Researcher: The target is a DUF4259 domain-containing protein from Ponticaulis, possibly just one domain of it, with this sequence: MGAWGVGSFENDGALDYLASVEEVGASLIAGSLGQPFVEPDLEMDDAVEVLVAAEIVAAAETGKLDRMPEGADAFLKSLGDLSGLKARARAAVTIVRDGSELSEVWAETDSHQQWLDDVNVLLSRLN

The starting design is a 63-residue minibinder: RSRAGLSDEEKAEFYRELAIRWFEYLISFIRQGNREFAEGSRAMFKKNTLLFRQRVERVLAAL

Predicted starting complex, target first:
């Protein structure tokens, strides 16, 4: 995974996922947030997708676009109503934070606490 | 694990395998009557099918 920061969108997998959402549509958001409950072993690239899907839900719920890439307003409008996904998003992010391969990779770096802090901001927007 | 080090051909095989797995989940959730997870599995199947096709096109374009 080509990452340049701890943020949910600061990697190539996140940008690839956004393109997939544009192609597949809002059902992919729900599908990705379901992954931690379907797959016994969530791979690192899949965990990245969970975080991006959760960021989209959080932005839609709060109206705060400060974490989103450019064009987020139009992008969110194209997805329609994401209500009802907040609780699943919060649960899925918690699984990624506490026990995913992504968490293990960050734990081996000097940026582990920065990543945890960033994920906890995301969780605060899914209350 | 990460797919970053795989060739386009290896990624295509990987996405084909994922698409098959999500199709199996889709069928399983349909049989259980679980509409929400069936719809999610269908979306994951569609994503991985699209990614498979994209990698096949890149392989063919490089010939």
């Amino acid at each position: 995974m080509g990452a340049w920061g701890v943020g949910s969108f600061e990697n190539d997998g996140a940008l690839d996922y956004l393109a997939s959402v544009e192609e597949v549509g809002a059902s992919l958001i729900a599908g990705s947030l379901g992954q931690p409950f379907v797959e016994p072993d969530l791979e690192m690239d899949d965990a990245v997708e969970v975080l991006v899907a959760a960021e989209i839900v959080a932005a839609a719920e709060t109206g705060k676009l400060d974490r989103m890439p450019e064009g987020a307003d139009a992008f969110l409008k194209s997805l329609g109503d994401l209500s009802g996904l907040k609780a699943r998003a919060r649960a899925a992010v918690t699984i990624v934070r506490d026990g995913s391969e992504l968490s293990e990779v960050w734990a081996e770096t000097d940026s582990h606490q920065q990543w945890l802090d960033d994920v906890n901001v995301l969780l605060s927007r899914l209350n | 694990r990460s797919r970053a080090g795989l060739s386009d051909e290896e990624k295509a095989e990987f996405y084909r395998e994922l698409a098959i797995r999500w199709f199996e989940y889709l069928i399983s959730f349909i049989r259980q009557g679980n509409r929400e997870f069936a719809e999610g599995s269908r979306a994951m199947f569609k994503k991985n099918t699209l990614l498979f096709r994209q990698r096949v096109e890149r392989v063919l374009a490089a010939l």

What does the site look like?

Modeller: It is mostly helical. The target offers nonpolar side chains at Tyr17, Val24, Leu28 and Val38, bare backbone at Gly31 and Gly34, an acidic group comprising Glu39, Glu43, Asp45, Asp46 and Glu49, and a positive charge at Arg88. The binder meets it with two helices and an N-terminal loop. All structures and effects on binding here are computed predictions, not measurements.

Researcher: What happens with leucine in place of the binder's Glu36?

Modeller: The modelled interface deteriorates sharply. Glu36, on the second helix, lies against the target's Arg88 and forms a salt bridge with it. Leucine cannot pair with that charge, which may matter, but the variant has no reliable pose to confirm the cause.

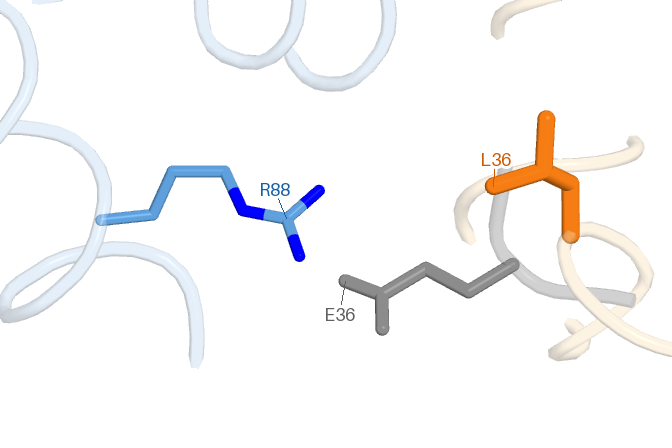
Leucine in place of Glu36, laid onto the earlier pose near the target's Arg88, with the old side chain gray, the new one orange and target residues blue. In every panel, a dashed line is a polar contact in that particular model; the description keeps to bonds found in a majority of the models.

Researcher: And leucine in place of Phe29, on the first helix?

Modeller: That is a far poorer predicted binder, also without a trustworthy pose. Phe29 rests on the target's Val38, and a smaller, branched side chain may cover it less well than a flat ring. The starting design stays.

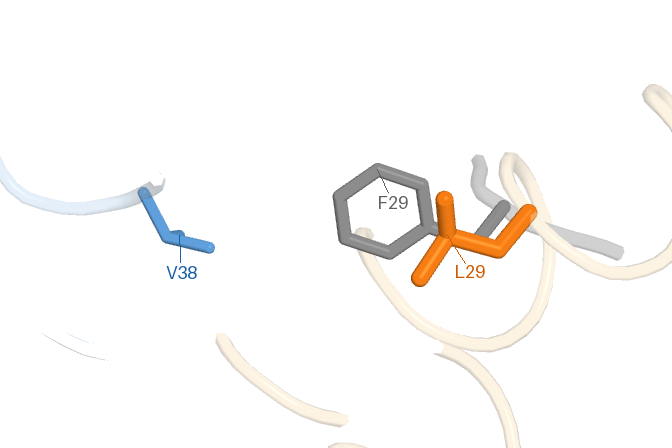
Leucine in place of Phe29, with the target's Val38.

Researcher: What about isoleucine in place of Gly40, on the second helix?

Modeller: The modelled interface improves. Gly40 only grazes the target's Gly31, whereas isoleucine reaches Gly31, Gly34, Val38 and Arg88. Glycines leave room on a helix surface, and a nonpolar side chain plausibly fills it. The binder's Arg21 loses its salt bridge to the target's Glu39, but its Leu50 gains contact with Glu23. This becomes the best design so far.

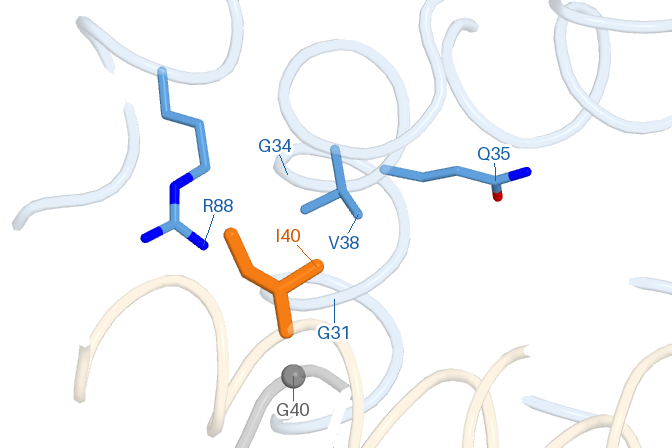
Isoleucine in place of Gly40, with the target's Gly31, Gly34, Gln35, Val38 and Arg88.

Researcher: Suppose that design takes arginine in place of Glu36, with methionine in place of both Lys47 and Gln54.

Modeller: It becomes a much poorer predicted binder, with no dependable pose. The swaps remove two salt bridges, from Glu36 to the target's Arg88 and from Lys47 to its Glu49, and put a positive charge near Arg88. Gln54 scarcely meets the target. The blame cannot be divided among them.

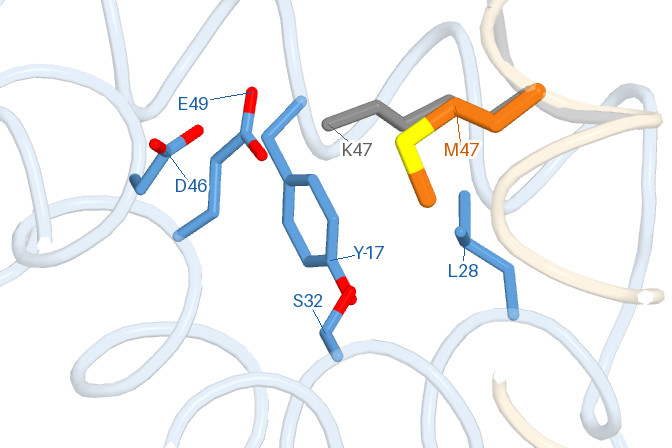
Methionine in place of Lys47, laid onto the earlier pose, with the target's Tyr17, Leu28, Ser32, Asp46 and Glu49.

Researcher: How does arginine in place of Leu18 fare?

Modeller: It gives a better predicted binder. Leu18, on the first helix, has no consistent partner, while arginine forms salt bridges with the target's Glu43 and Asp46. A long, positive side chain seems to suit this acidic patch, and the binder's Arg21 also regains its bridge to Glu39. Arg18 joins Ile40 in the best design so far.

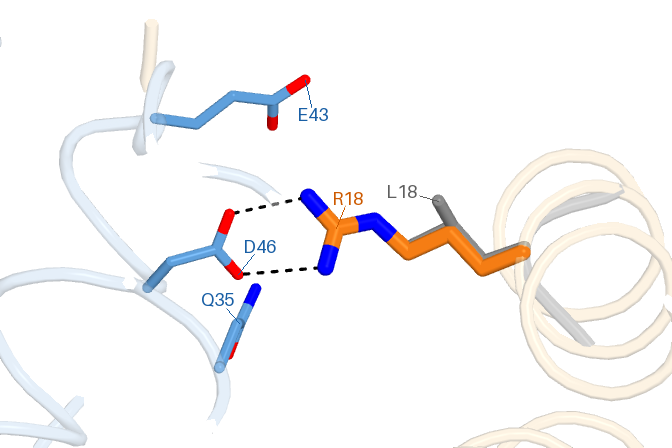
Arginine in place of Leu18, with the target's Gln35, Glu43 and Asp46.

Researcher: And glutamine in place of Leu51, on the second helix?

Modeller: The modelled interface deteriorates, so leucine stays. Glutamine turns a faint contact with the target's Ser20 into a hydrogen bond, but the binder's Arg3 loses its bridge to Asp46. An exposed hydrogen bond may gain little, since water offers the same.

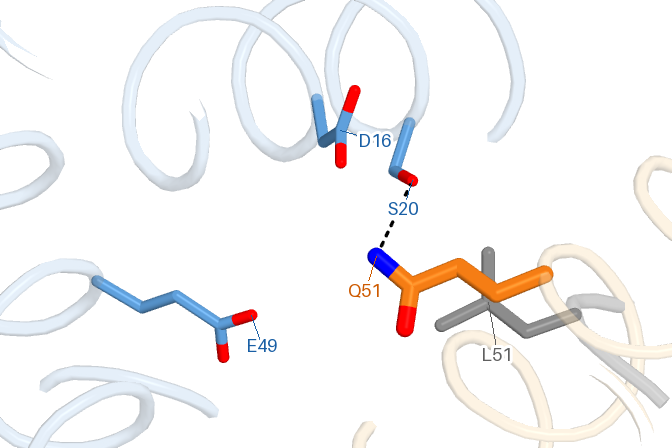
Glutamine in place of Leu51, with the target's Asp16, Ser20 and Glu49.

Researcher: What does proline in place of the binder's Met44 do?

Modeller: It makes a far poorer predicted binder. Methionine extends from the second helix across the target's Gly31 and Gln35, and proline keeps only Gln35. The binder's Ile40 also loses Gly31, and its Glu36 loses the bridge to Arg88. Proline probably strains the helix besides covering less surface.

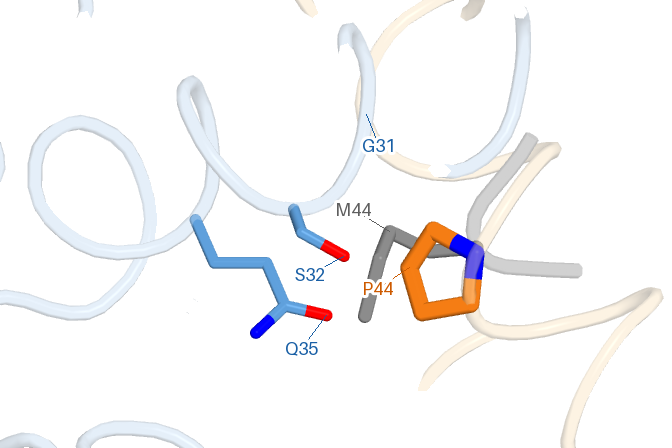
Proline in place of Met44, with the target's Gly31, Ser32 and Gln35.

Researcher: How about lysine in place of Arg3, in the N-terminal loop?

Modeller: The modelled interface holds about level. Arginine bridges to the target's Asp45 and Asp46, and also makes close contact and a backbone hydrogen bond with Asp45. Lysine keeps just the Asp45 salt bridge, which appears sufficient. With nothing gained, Arg3 remains.

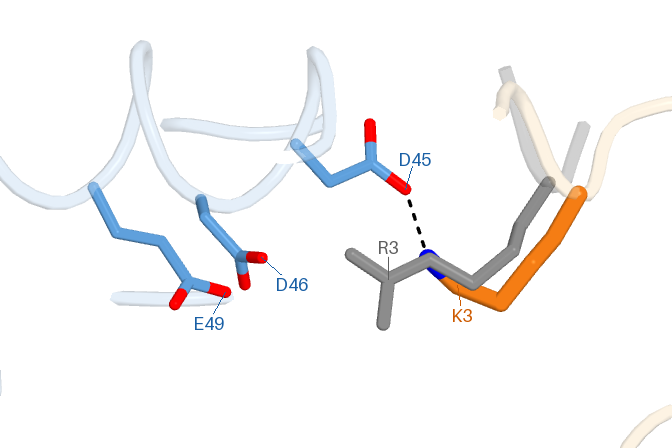
Lysine in place of Arg3, with the target's Asp45, Asp46 and Glu49.

Researcher: What about serine in place of Arg1, isoleucine in place of Lys46 and tyrosine in place of Lys47?

Modeller: Together they make a better predicted binder. Lys47 touches the target's Leu28 and bridges to Glu49. Tyrosine keeps both partners, now hydrogen bonding to Glu49, and adds Tyr17 and Ser20. Position 1 gives up a backbone hydrogen bond to the target's Glu101, and position 46 loosens its contact with Val24. The ring and hydroxyl look well matched to this mixed surface, though tyrosine's share is not isolated. All three enter the best design so far.

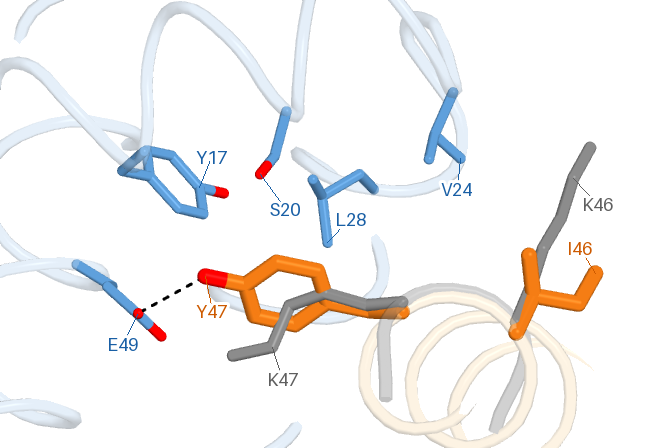
Tyrosine in place of Lys47 and isoleucine in place of Lys46, with the target's Tyr17, Ser20, Val24, Leu28 and Glu49.

Researcher: And serine in place of the binder's Met44?

Modeller: The modelled interface deteriorates greatly. Serine loses the target's Gly31 and only brushes Gln35 and Val38. The binder shifts, gaining some contacts along its second helix while its Tyr25 lets go of the target's Glu39. Methionine's bulk may help seat the whole binder.

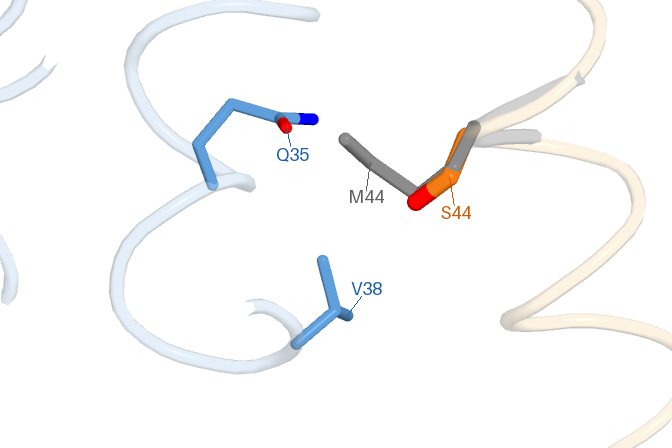
Serine in place of Met44, with the old binder laid onto the new pose and the target's Gln35 and Val38.

Researcher: What follows from proline in place of Ser2?

Modeller: A much poorer predicted binder. Ser2 skims the target's Glu43, Met44 and Asp45, and proline settles against that Met44. The contacts do not explain the drop, though proline may restrict the loop's shape.

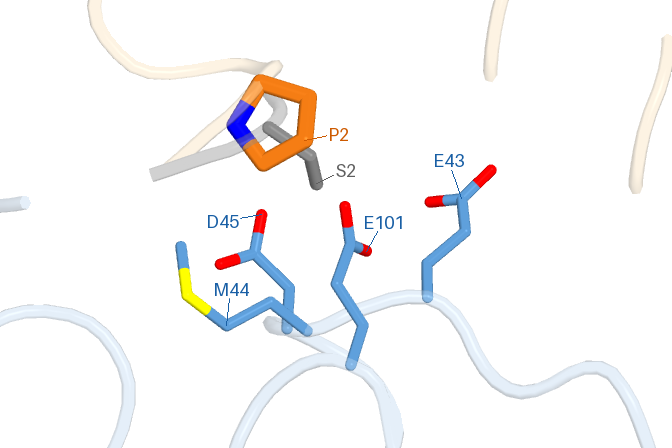
Proline in place of Ser2, with the target's Glu43, Met44, Asp45 and Glu101.

Researcher: Take tyrosine in place of Arg21, lysine in place of Ala43 and arginine in place of Leu51.

Modeller: The modelled interface deteriorates severely, and no convincing pose emerges. Tyrosine cannot keep Arg21's salt bridge to the target's Glu39. Lysine may be crowded where Ala43 just meets the target's Ser27 and Gly31, while Leu51 has little contact to lose. Any of the three could contribute.

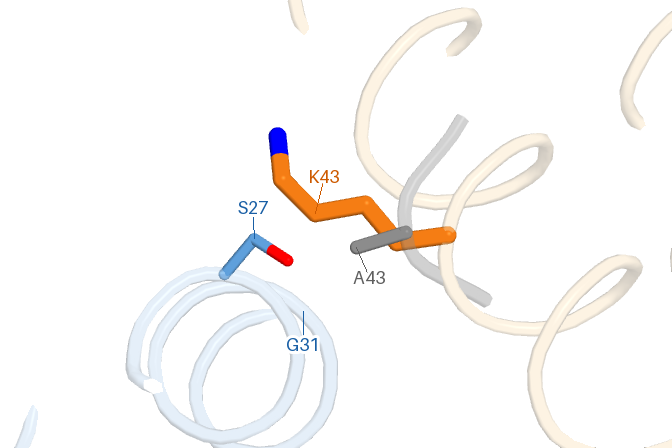
Lysine in place of Ala43, with the target's Ser27 and Gly31.

Researcher: How does asparagine do in place of the binder's Met44?

Modeller: This is a far poorer predicted binder. Asparagine hydrogen bonds to the backbone of the target's Gly31 but gives up methionine's snug fit over Gly31 and Gln35. One polar bond apparently cannot replace that coverage.

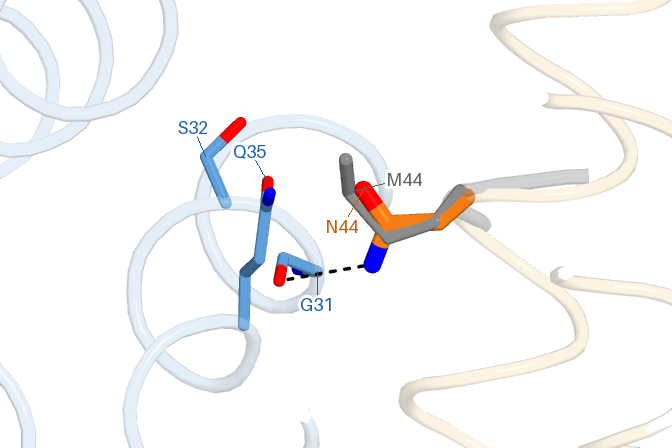
Asparagine in place of Met44, with the target's Gly31, Ser32 and Gln35.

Researcher: And arginine in place of Ser2, aspartate in place of Asn34 and phenylalanine in place of Met44?

Modeller: The modelled interface is essentially unchanged. Phenylalanine covers the target's Gly31 and Gln35 and extends to Leu28 and Ser32. Arg2 bridges to the target's Glu43, and position 34 has no lasting contact either way. This fits a need for nonpolar bulk at 44, but the extra contacts bring no net gain, and the swaps are not kept.

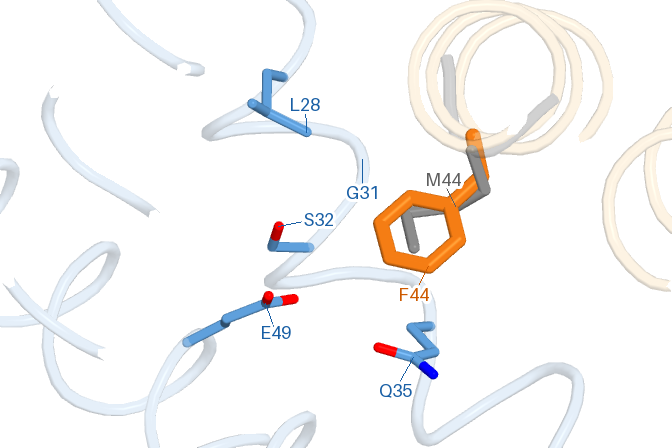
Phenylalanine in place of Met44, with the target's Leu28, Gly31, Ser32, Gln35 and Glu49.

Researcher: What about valine in place of Ile40?

Modeller: It is a comparable predicted binder. Valine no longer reaches the target's Arg88 but still covers Gly31 and Gly34, suggesting that filling the space over the glycines matters most. Isoleucine stays.

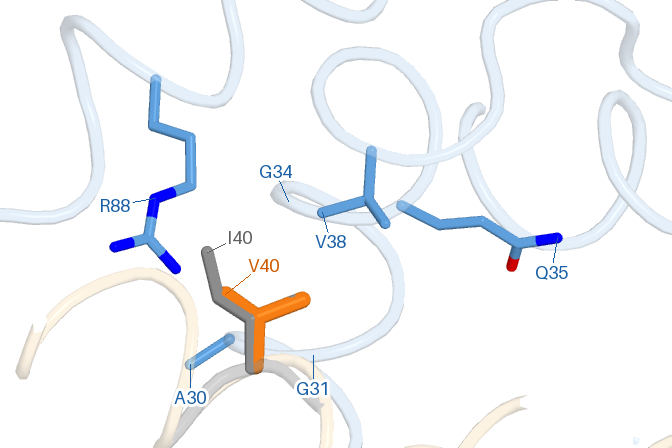
Valine in place of Ile40, with the target's Ala30, Gly31, Gly34, Gln35, Val38 and Arg88.

Researcher: And threonine in place of Ala43?

Modeller: The modelled interface deteriorates steeply. Threonine presses on the target's Gly31, which alanine only grazes. The binder's Arg3 and Arg18 gain bridges to Glu49, but its Arg21 and Trp22 lose close contact with Glu39, and Arg3 loses Asp46. A branched side chain may be too large for this gap.

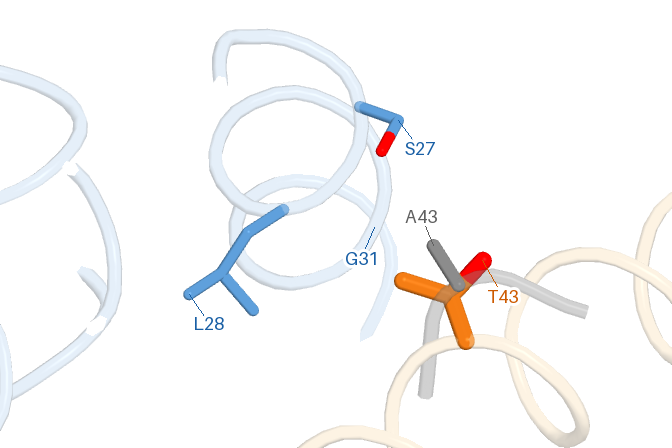
Threonine in place of Ala43, with the target's Ser27, Leu28 and Gly31.

Researcher: What of aspartate in place of Ser1, glutamine in place of Arg3 and tyrosine in place of Phe29?

Modeller: That combination is a much poorer predicted binder. Neither loop residue keeps a stable contact, so the bridges to the target's Asp45 and Asp46 vanish, while Tyr29 still rests on Val38. A more negative loop beside an acidic patch is a plausible cause, though tyrosine cannot be cleared.

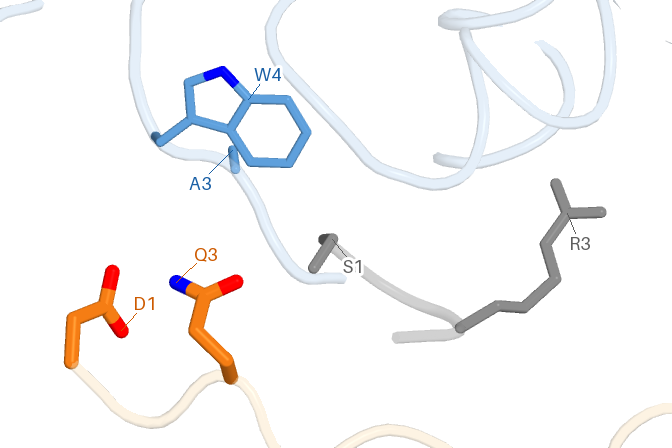
Aspartate in place of Ser1 and glutamine in place of Arg3, with the old binder laid onto the new pose and the target's Ala3 and Trp4.

Researcher: Consider glutamine in place of Phe14, lysine in place of Arg18 and valine in place of Glu36.

Modeller: The modelled interface neither improves nor deteriorates appreciably, and the best design so far stands. Lysine preserves the bridge to the target's Asp46, and Phe14 has only a faint contact with Glu43 to lose. Valine gives up the Arg88 bridge, so that pairing is dispensable here, and its loss may not fully explain the earlier leucine result.

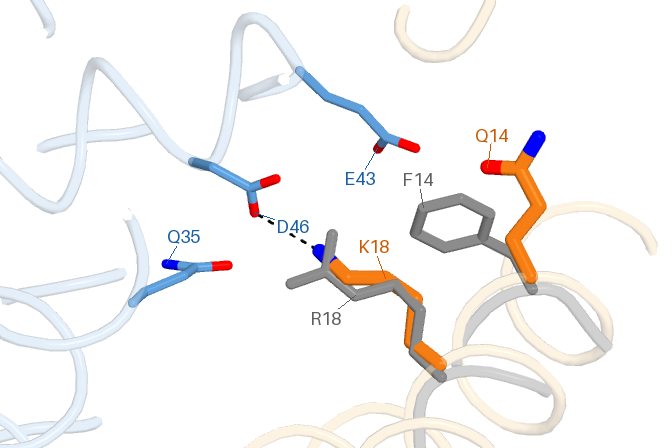
Lysine in place of Arg18 and glutamine in place of Phe14, with the target's Gln35, Glu43 and Asp46.

Researcher: And glutamate in place of Arg18, arginine in place of Leu50 and glutamine in place of Arg53?

Modeller: The result is a far poorer predicted binder. Glutamate loses the bridge to the target's Asp46 and may be repelled there. Arg50 makes only glancing contact with the target's Glu23, where leucine sits closely, and position 53 has no regular partner before or after. The charge reversal is a likely culprit, but it is not isolated.

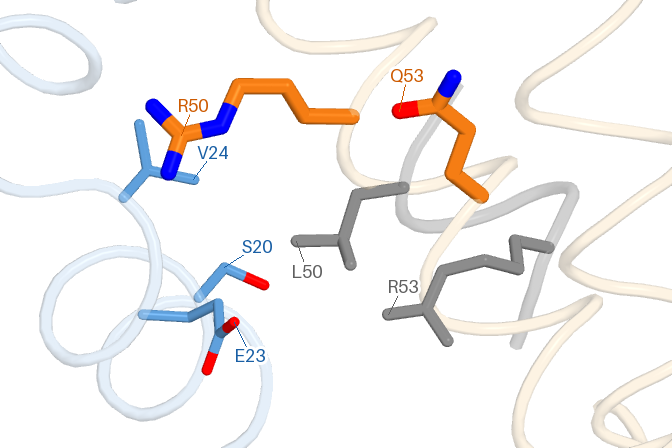
Arginine in place of Leu50 and glutamine in place of Arg53, with the target's Ser20, Glu23 and Val24.

Researcher: Which design is best overall?

Modeller: The one carrying Ser1, Arg18, Ile40, Ile46 and Tyr47. It is a far better predicted binder than the start, with a confidently modelled interface: SSRAGLSDEEKAEFYRERAIRWFEYLISFIRQGNREFAEISRAMFIYNTLLFRQRVERVLAAL

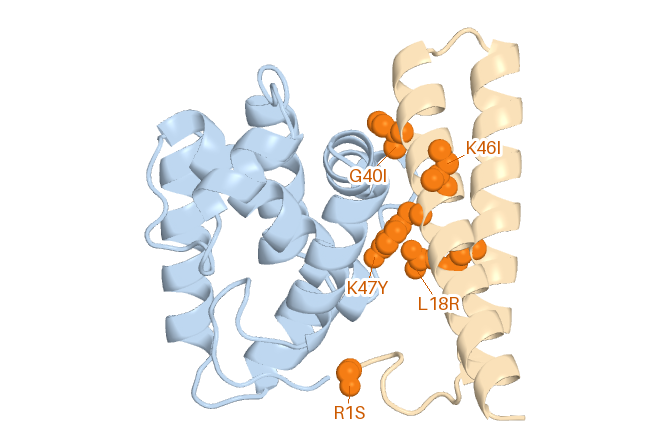
The final complex, with the target pale blue, the binder pale orange and side chains that differ from the start as orange spheres.

Researcher: So what does this target want from a binder?

Modeller: The predictions favor nonpolar cover over the target's Gly31 and Gly34, from isoleucine or valine at binder position 40, with a large side chain such as methionine at 44 and a small alanine at 43. The binder's aromatic Trp22, Tyr25, Phe29 and Phe37 gather around the target's Val38. Positive side chains at 3, 18 and 21 meet the target's Asp45, Asp46 and Glu39. Tyrosine at 47, adopted with two other swaps, spans the target's Tyr17, Leu28 and Glu49, and glutamate at 36 pairs with Arg88, although valine is tolerated in one combination.

The predictions disfavor proline at 2 or 44, short polar residues at 44, threonine at 43, glutamine at 51 and leucine at 29 or 36. Combinations that bring negative charge toward the acidic patch also fare poorly.